Mutating an antibody against a DUF6894 protein

The site on this DUF6894 domain-containing protein from Methylobacterium posed a mixed chemical problem. Nonpolar side chains from helix and strands lay beside a loop rich in acidic residues, so a binder had to cover greasy surface without stranding charges away from water.

Target sequence: MPRYFFDIQDGIDVRDDQGIELPDMIAVRAEAHRALAELVSHQSQRGGAVQIRADVRDGEGERVLTATLLIVSEFLDEGRDGPGGH

Starting antibody Fv: VH: EVQLLESGGGLVQPGGSLRLSCAASGFDILLNTLSWVRQAPGKGLEWVSSIRVLFDTTYYADSVKGRFTISRDNSKNTLYLQMNSLRAEDTAVYYCARLHNQIRSPELGEPVWGQGTTVTVSS VL: QAVLTQPASLSASPGASASLTCTLRSGINVGDYNIYWYQQKPGSPPQYLLRYKSDSDKQQGSGVPSRFSGSKDASANAGILLISGLQSEDEADYYCMIRLIDPYVFGGGTKLTVL

The two are predicted to dock like this:
Amino acid sequence: MPRYFFDIQDGIDVRDDQGIELPDMIAVRAEAHRALAELVSHQSQRGGAVQIRADVRDGEGERVLTATLLIVSEFLDEGRDGPGGH
Amino acid sequence: EVQLLESGGGLVQPGGSLRLSCAASGFDILLNTLSWVRQAPGKGLEWVSSIRVLFDTTYYADSVKGRFTISRDNSKNTLYLQMNSLRAEDTAVYYCARLHNQIRSPELGEPVWGQGTTVTVSS
Amino acid sequence: QAVLTQPASLSASPGASASLTCTLRSGINVGDYNIYWYQQKPGSPPQYLLRYKSDSDKQQGSGVPSRFSGSKDASANAGILLISGLQSEDEADYYCMIRLIDPYVFGGGTKLTVL
């Protein structure tokens, strides 16, 4: 089974020098998505803009997938100008 | 500061079970590979097991395969080693460790060892 | 043949230098690996000293004195830990380690005596 290496950029740069065996590129993409989702949900003190990237390399060192998760959030004003808005 | 603190060691009879814990502080275990390393009395260091936390990928030395299970609880930032079917040769100090640098940001990624917890397997 | 071989013991005088070797098994080229070094004093856990792959790719551990340094001897297929200006507190066990793609591998350790 081919081995793929998932480098993660989440405020820090973490190189994967161990890799994991996955059967095909569909599985590789699914695993990248799963990893990104776990990373974003794990850290409770993220700000209003979050960007996490997974760069996947194959056993020959070739980059075969880049997956990026981007979340942008903004608190909204609760009120309107003065009392009795629309 | 980065720290690892083991607990759960003790005296156990052959064939018994024991669960070790390693509480990590100063870093998030999710982005790390963490390991158990043991040292029998008067002997050298022996790698036991590793887990790459984000991918839940586990590795075991042949001497412990099928008897030991490495796991973690990310919400407690804690690593575990479940040891079953214990034998006299499992008697050792068990260290929790981050054994190599995966993080390119320098100070956050250097190797670190816990203080160790002693497991004694005897009748 | 063990993957990593270290001499069991080494003695040196205070103020002298000690050269500790970590020889890799035939078929594993020292040039391809980071060599990690750990110091362990009696009753204490191991402590990280340094990592050496090449002169441009190395790392000294936090708080580790510069008299500790790493190198390689390609002709001997060995990693080397050099300790210069030996002090009595350098008396300890020293382990080398490499990472293969699956497990970590430790050398058997060298007991350094400072007399």
């Amino acid at each position: 089974m081919p081995r793929y290496f998932f480098d993660i950029q989440d405020g820090i740069d973490v190189r994967d020098d161990q890799g994991i065996e996955l059967p095909d590129m569909i599985a590789v993409r699914a695993e990248a998505h799963r990893a990104l989702a776990e990373l974003v949900s794990h850290q409770s003190q993220r700000g209003g803009a979050v960007q996490i990237r997974a760069d996947v390399r194959d056993g020959e060192g070739e980059r075969v997938l880049t997956a990026t998760l981007l979340i942008v959030s903004e608190f909204l004003d609760e009120g309107r100008d003065g009392p009795g808005g629309h | 500061e980065v720290q690892l603190l083991e607990s759960g060691g003790g005296l156990v009879q052959p064939g018994g079970s024991l669960r070790l814990s390693c509480a990590a502080s100063g870093f998030d275990i999710l982005l790390n590979t963490l390991s158990w390393v043991r040292q029998a009395p008067g002997k050298g260091l022996e790698w036991v097991s590793s887990i790459r936390v984000l991918f839940d990928t586990t590795y075991y030395a042949d001497s412990v395969k099928g008897r030991f299970t490495i796991s973690r609880d990310n919400s407690k930032n804690t690593l575990y080693l479940q040891m079953n079917s214990l034998r006299a040769e499992d008697t050792a100090v068990y260290y929790c460790a981050r054994l190599h640098n995966q993080i390119r940001s320098p100070e956050l990624g250097e190797p670190v060892w816990g203080q160790g917890t002693t497991v004694t397997v005897s009748s | 043949q063990a993957v990593l071989t270290q001499p069991a013991s080494l003695s040196a005088s205070p103020g002298a230098s000690a050269s500790l070797t970590c020889t890799l098994r035939s078929g594993i080229n020292v040039g391809d690996y980071n060599i990690y070094w750990y110091q362990q004093k009696p009753g204490s856990p191991p402590q990280y000293l340094l990592r050496y792959k090449s002169d441009s790719d190395k790392q000294q551990g936090s708080g580790v004195p510069s008299r500790f340094s790493g190198s390689k001897d390609a002709s001997a297929n060995a990693g080397i830990l050099l300790i210069s200006g030996l002090q009595s507190e350098d008396e300890a066990d020293y382990y080398c380690m490499i990472r293969l793609i699956d497990p970590y591998v430790f050398g058997g350790g060298t007991k350094l005596t400072v007399l």

All structures and binding changes here came from computer prediction, with nothing measured in the lab. Binder residues carry H: for the heavy chain or L: for the light, numbered sequentially along each; target residues have no prefix.

Round 1 changed H:Thr57 to Ala and H:Asn101 to Leu. The threonine had grazed Ile20, and the asparagine had no steady partner. Introduced into the starting design, the pair produced a loss in predicted binding. No reliable pose emerged, and the sparse original contacts did not explain the decline. The start remained the working design.

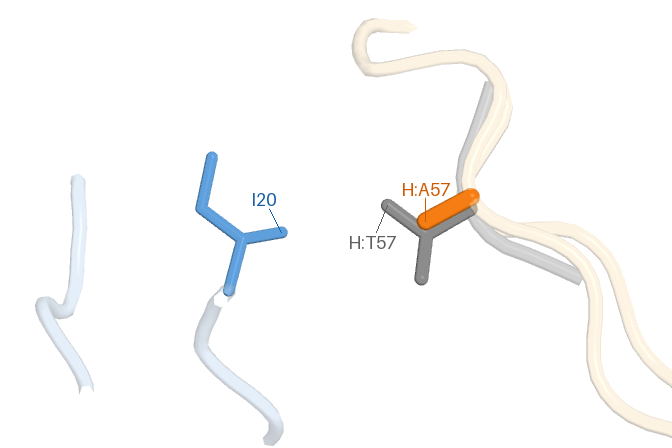
H:Thr57 to Ala beside Ile20, with the old side chain gray, the new one orange and the target blue. In every panel, a dashed line is a polar contact in that particular model; a bond that most other predictions lack is treated as absent in the text.

Round 2 changed H:Leu30 to Gln, H:Leu31 to Gly, H:Gln102 to Trp and L:Arg99 to Ala. H:Leu30 had rested against Glu38, Leu39 and His42, and H:Leu31 against Ile12, Val14 and Leu39. H:Gln102 had shared a backbone hydrogen bond with Arg15, and L:Arg99 a salt bridge with Asp17. Predicted affinity declined steeply, and the set was dropped. The complex could not be placed confidently, plausibly because nonpolar cover and a charge pair vanished together.

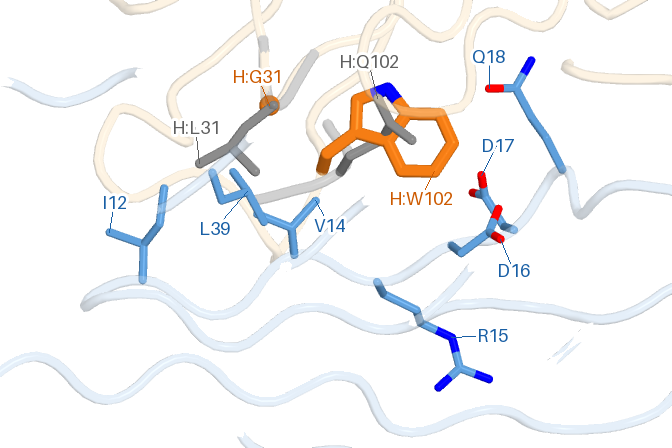
H:Gln102 to Trp and H:Leu31 to Gly, overlaid on the earlier pose near Ile12, Val14, Arg15 and Leu39.

Round 3 changed H:Pro106 to Gly, at a CDR-H3 position with no lasting target contact. All told, the variant was predicted to bind about the same, and proline stayed. Glycine found no partner either. H:Arg104 lost its packing against Asp13 and L:Arg99 its hydrogen bond to the Asp17 backbone, apparently at little cost.

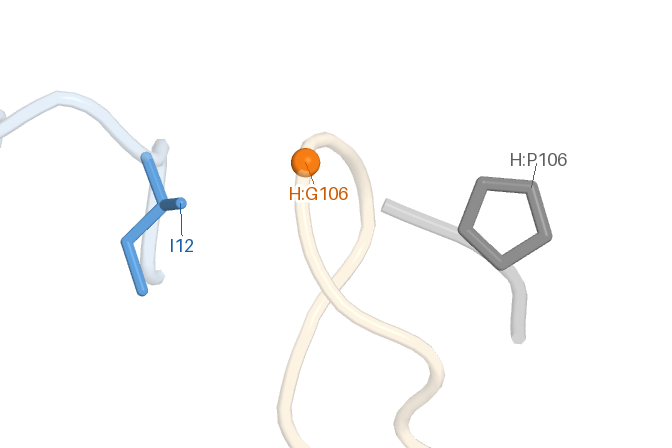
H:Pro106 to Gly near Ile12, with the old binder overlaid on the new pose.

Round 4 changed H:Leu30 to Phe, where leucine had met the helical residues Glu38, Leu39 and His42. My read of the prediction was a large loss in affinity, so leucine stayed. There was no trustworthy pose, but a broad, rigid ring may have been too bulky against the helix.

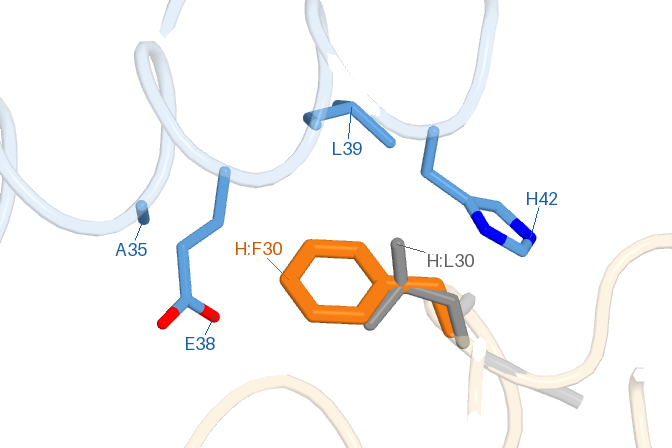
H:Leu30 to Phe beside Ala35, Glu38, Leu39 and His42.

Round 5 changed H:Arg52 to Gly, H:Phe55 to Met, L:Arg99 to Ser and L:Asp102 to Asn. The arginines had paired with Asp16 and Asp17 respectively, the phenylalanine had lain against Phe6, Ile20 and Glu31, and the aspartate had no regular contact. Carrying these, the binder was expected to be far weaker than the working design and was discarded. Its placement was uncertain; removing positive partners for the acidic loop was one likely cost.

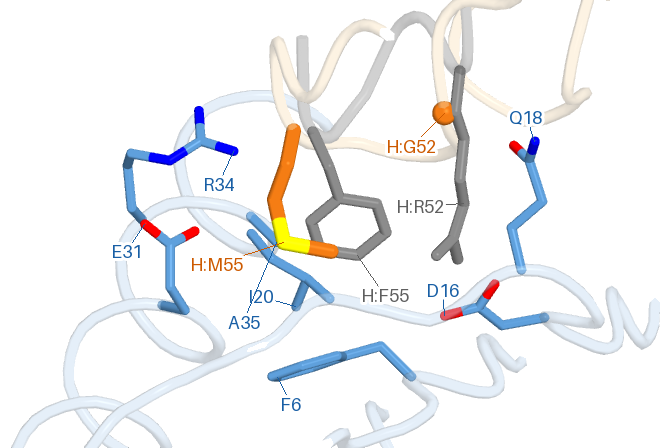
H:Phe55 to Met and H:Arg52 to Gly near Phe6, Asp16, Ile20 and Glu31.

Round 6 changed H:Phe55 to Tyr, adding a hydroxyl to the ring that had touched Phe6, Ile20 and Glu31. Here, modelled binding got worse, and phenylalanine stayed. No dependable pose showed why, though the hydroxyl may have crowded the site or been buried without a partner.

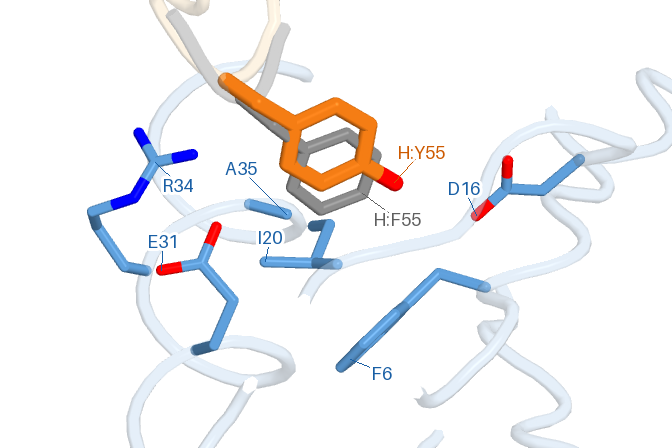
H:Phe55 to Tyr among Phe6, Ile20, Glu31 and Ala35.

Round 7 changed L:Ile101 to Thr, at a CDR-L3 position that had not steadily reached the target. The mutation produced no net change in predicted binding and was not kept. Threonine also stayed clear, which probably explained the indifference.

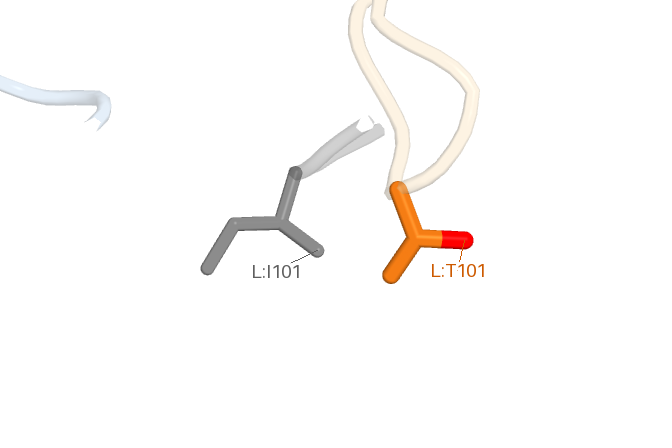
L:Ile101 to Thr, with the old binder overlaid on the new pose and no target residue close enough to draw.

Round 8 changed H:Leu30 to Met, H:Thr33 to Tyr, H:Phe55 to His and L:Asp102 to Ala. The leucine had leaned on the helix, the threonine had hydrogen-bonded to Gln18, and the phenylalanine had covered Phe6 and Ile20; the aspartate lacked a steady partner. Computed affinity fell far below that of the working design, which stood. No clear pose resulted, and any of the three altered contact residues could have spoiled the fit.

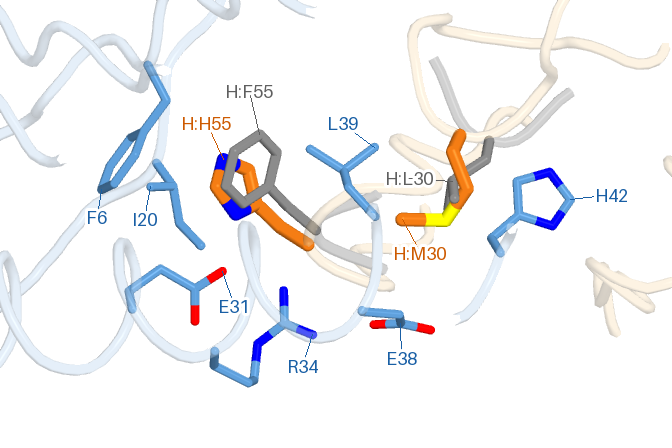
H:Phe55 to His and H:Leu30 to Met near Phe6, Ile20, Leu39 and His42.

Round 9 changed H:Leu30 to Ile, H:Arg52 to Lys, H:Ile103 to Glu and H:Pro106 to Gly. The first three had touched the helix, Asp16 and Ile12 respectively, and the proline nothing consistently. Altogether, this variant was predicted to bind more strongly and became the working design. H:Ile30 kept the helix contacts, while H:Lys52 kept the salt bridge and also lay against Ile20. H:Glu103 only brushed Asp13 and Val14, and H:Gly106 stayed free. Elsewhere, H:Asp28 settled against His42, H:Tyr59 hydrogen-bonded to the Gly19 backbone, and L:Ile101 reached Arg3. The conservative swaps may have refined the fit while preserving its chemistry, but no single mutation could be credited.

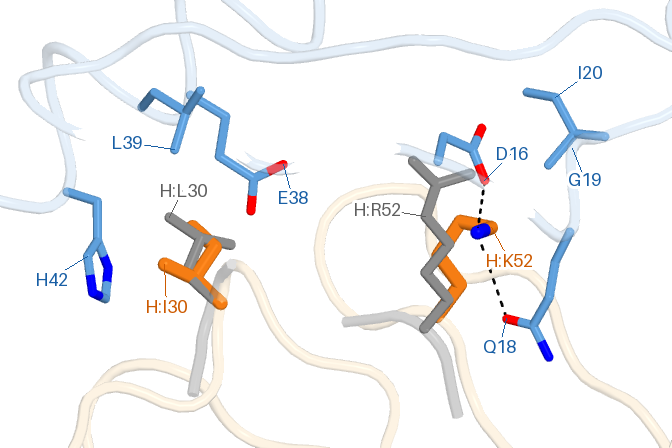
H:Arg52 to Lys and H:Leu30 to Ile near Asp16, Ile20, Glu38, Leu39 and His42.

Round 10 changed H:Phe55 to Met alone, replacing a ring that now touched Ala35 as well as Phe6, Ile20 and Glu31. I read the result as a large predicted loss in affinity, and the ring stayed. The pose was unresolved. Taken with the tyrosine result, this suggested a site suited to a flat, wholly nonpolar side chain.

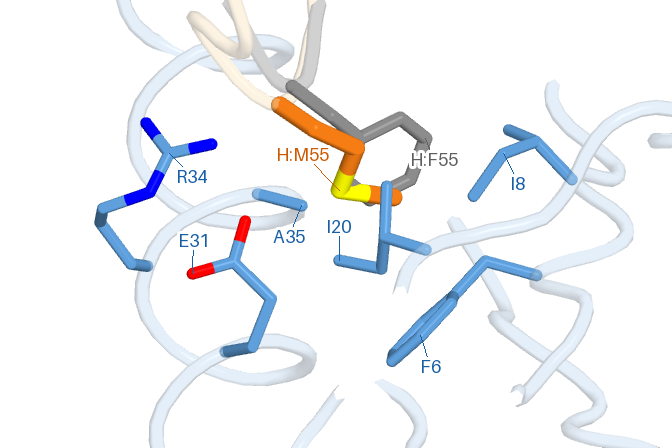
H:Phe55 to Met among Phe6, Ile8, Ile20, Glu31 and Ala35.

Round 11 changed H:Glu103 to Phe, where glutamate had skimmed Asp13 and Val14. With this mutation, the binder was expected to be weaker than the working design, so glutamate stayed. The ring did nestle against Ile12 and Val14, so the contacts did not explain the loss. Added packing was no guarantee of improvement.

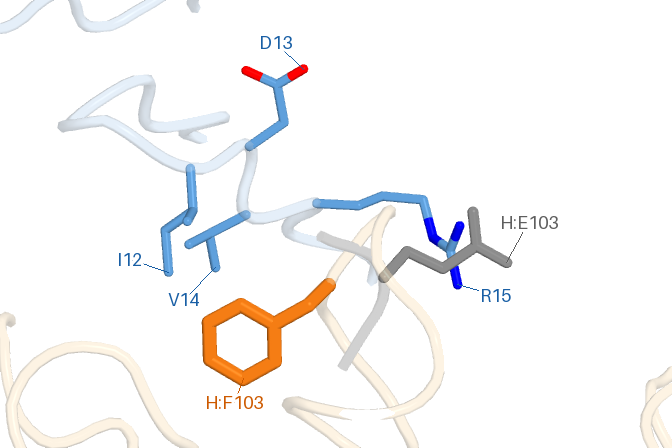
H:Glu103 to Phe beside Ile12, Asp13, Val14 and Arg15.

Round 12 changed H:Ser105 to Leu and H:Glu107 to Asp; the originals had lightly touched Asp13 and Ile12 respectively. For this pair, predicted binding got much worse, and both were dropped. No convincing pose remained. Leucine might have crowded the target strand, though its effect could not be separated from that of the shorter acid.

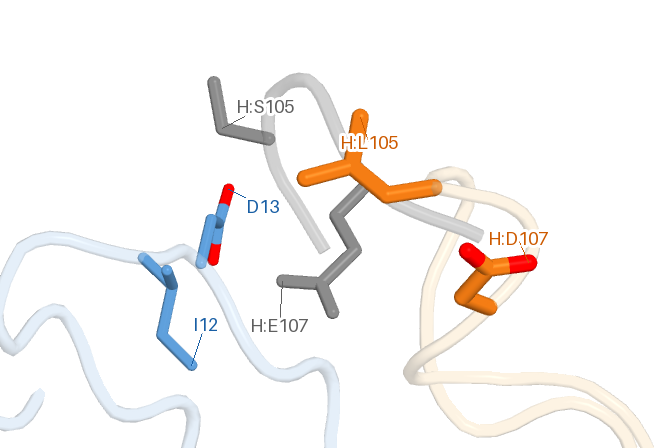
H:Ser105 to Leu and H:Glu107 to Asp, overlaid on the earlier pose beside Ile12 and Asp13.

Round 13 changed H:Asn101 to Tyr, where asparagine had made no persistent contact. Introduced into the working design, it produced a gain in predicted binding and was kept. Tyrosine scarcely reached Asp17, but its neighbours' contacts shifted. H:Glu103 gained packing and a backbone hydrogen bond with Arg15, and H:Ser105 bonded to the Asp13 backbone. Meanwhile, H:Arg104 lost its backbone bond to Asp13, and H:Tyr59 its bond to Gly19. The benefit was probably indirect, through reseating CDR-H3 along the strand.

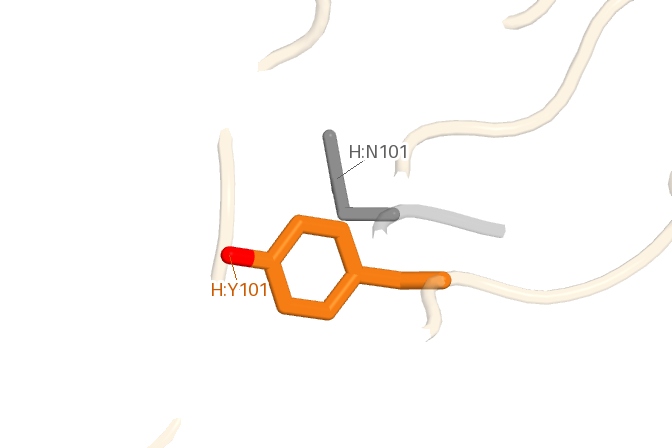
H:Asn101 to Tyr, with no target residue close enough to draw.

Round 14 changed H:Ile30 to His and H:Glu107 to Met. The isoleucine had fitted against Glu38, Leu39 and His42, and the glutamate now rested on Ile12. Modelled affinity showed a sharp decline, and the pair was discarded. No firm pose emerged, but histidine, like phenylalanine earlier, may have been the wrong shape for the helix.

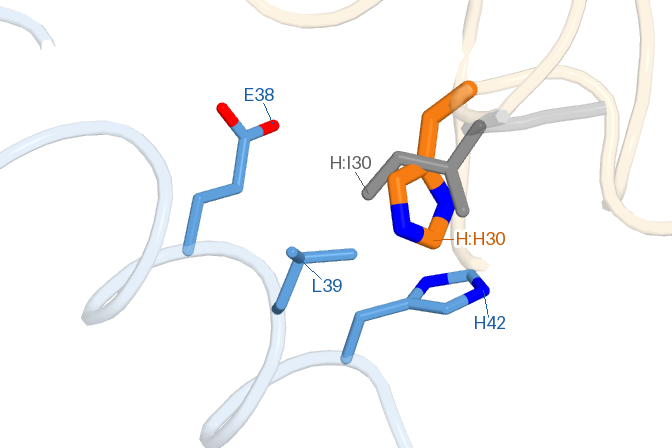
H:Ile30 to His, overlaid on the earlier pose beside Glu38, Leu39 and His42.

Round 15 changed H:Asp28 to Gln, H:Leu31 to Met, H:Arg104 to Tyr and H:Ser105 to Tyr. The aspartate had hydrogen-bonded to His42, and the leucine had covered Ile8, Ile12, Val14 and Leu39. The arginine had touched Val14, and the serine had bonded to the Asp13 backbone. In sum, the variant was predicted to bind far more weakly and was dropped. Its pose was unreliable; disruption at either helix or strand could have been responsible.

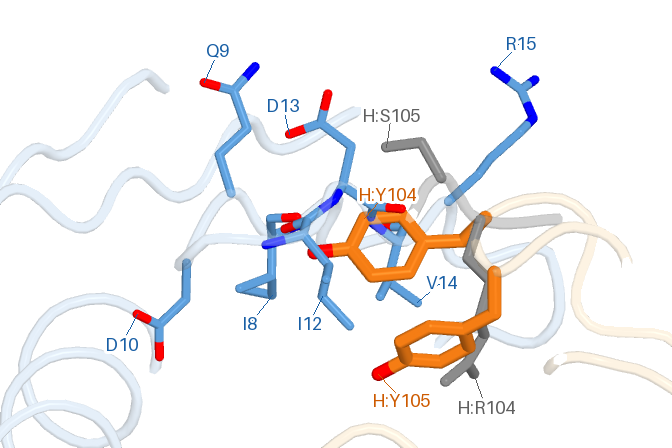
H:Arg104 to Tyr and H:Ser105 to Tyr, overlaid on the earlier pose near Ile12, Asp13 and Val14.

Round 16 changed H:Lys52 to Ser, H:Glu103 to Asp, H:Ser105 to His and L:Arg99 to Leu. The lysine and arginine had formed salt bridges with Asp16 and Asp17, while the glutamate and serine had bonded to the backbones of Arg15 and Asp13. My reading was a large loss in computed affinity, leaving the working design unchanged. Without a credible pose, the lost positive charges were again plausible but unproven culprits.

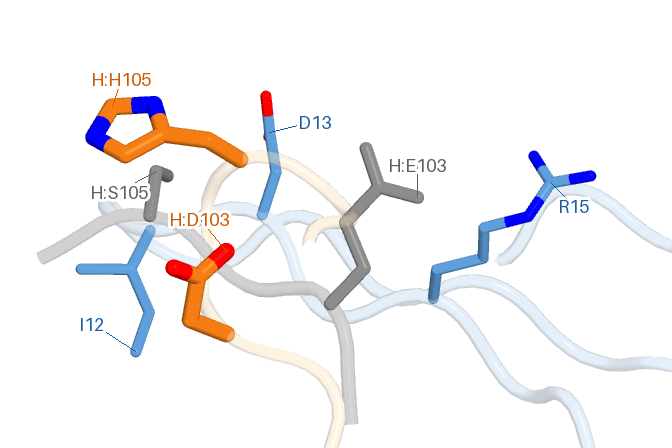
H:Ser105 to His and H:Glu103 to Asp beside Ile12, Asp13 and Arg15.

Round 17 changed H:Thr57 to Ala and L:Ile101 to Thr; the originals had by now settled against Ile20 and Arg3 respectively. Carrying both, the binder was predicted to be stronger and became the working design. The smaller residues only grazed those partners. H:Gln102 gained a hydrogen bond to the Arg15 backbone, and L:Arg99 lost its packing against Asp17. Trimming the rim may have let the loops seat better. Both mutations had appeared earlier without a gain, suggesting that their value depended on each other or on the intervening changes.

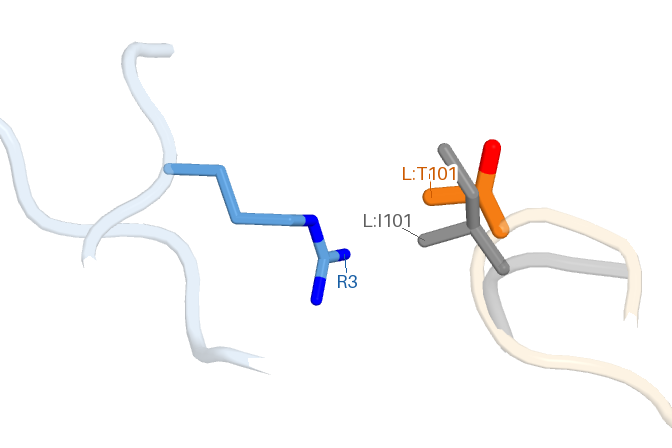
L:Ile101 to Thr beside Arg3.

That design was the best overall, predicted to bind far better than the start. It carried H:Ile30, H:Lys52, H:Ala57, H:Tyr101, H:Glu103, H:Gly106 and L:Thr101.

Final sequence: VH: EVQLLESGGGLVQPGGSLRLSCAASGFDIILNTLSWVRQAPGKGLEWVSSIKVLFDATYYADSVKGRFTISRDNSKNTLYLQMNSLRAEDTAVYYCARLHYQERSGELGEPVWGQGTTVTVSS VL: QAVLTQPASLSASPGASASLTCTLRSGINVGDYNIYWYQQKPGSPPQYLLRYKSDSDKQQGSGVPSRFSGSKDASANAGILLISGLQSEDEADYYCMIRLTDPYVFGGGTKLTVL

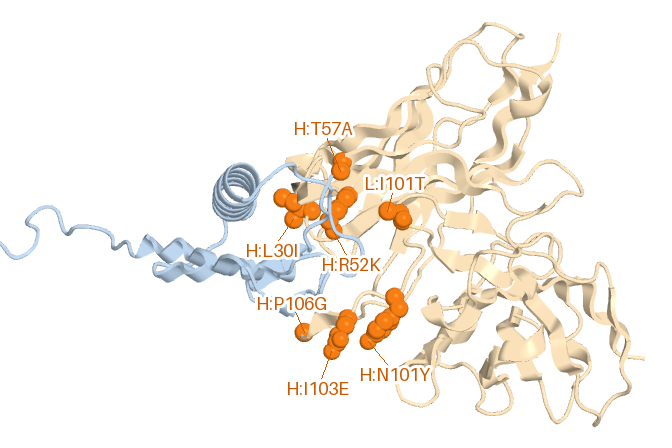
The whole final complex, with the target pale blue, the binder pale orange and side chains that differ from the start as orange spheres.

The predictions favored a closely fitted nonpolar core: isoleucine or leucine at H:30 against the helix, and phenylalanine at H:55 against Phe6 and Ile20. H:Leu31 and H:Leu54 covered Ile8 and Leu39, though neither was tested alone. Around that core, the favored designs kept positive side chains at H:52 and L:99 facing the acidic loop, with hydrogen bonds from H:Asp28 to His42 and H:Thr33 to Gln18. CDR-H3 did best with tyrosine at H:101, and with H:Glu103 and a small H:Ser105 pairing backbone to backbone with Arg15 and Asp13. The clearest things to avoid were phenylalanine at H:30 or H:103, and tyrosine or methionine at H:55. Bulk at H:105 and removal of the positive charges also looked unfavorable, although that evidence came only from combined mutations.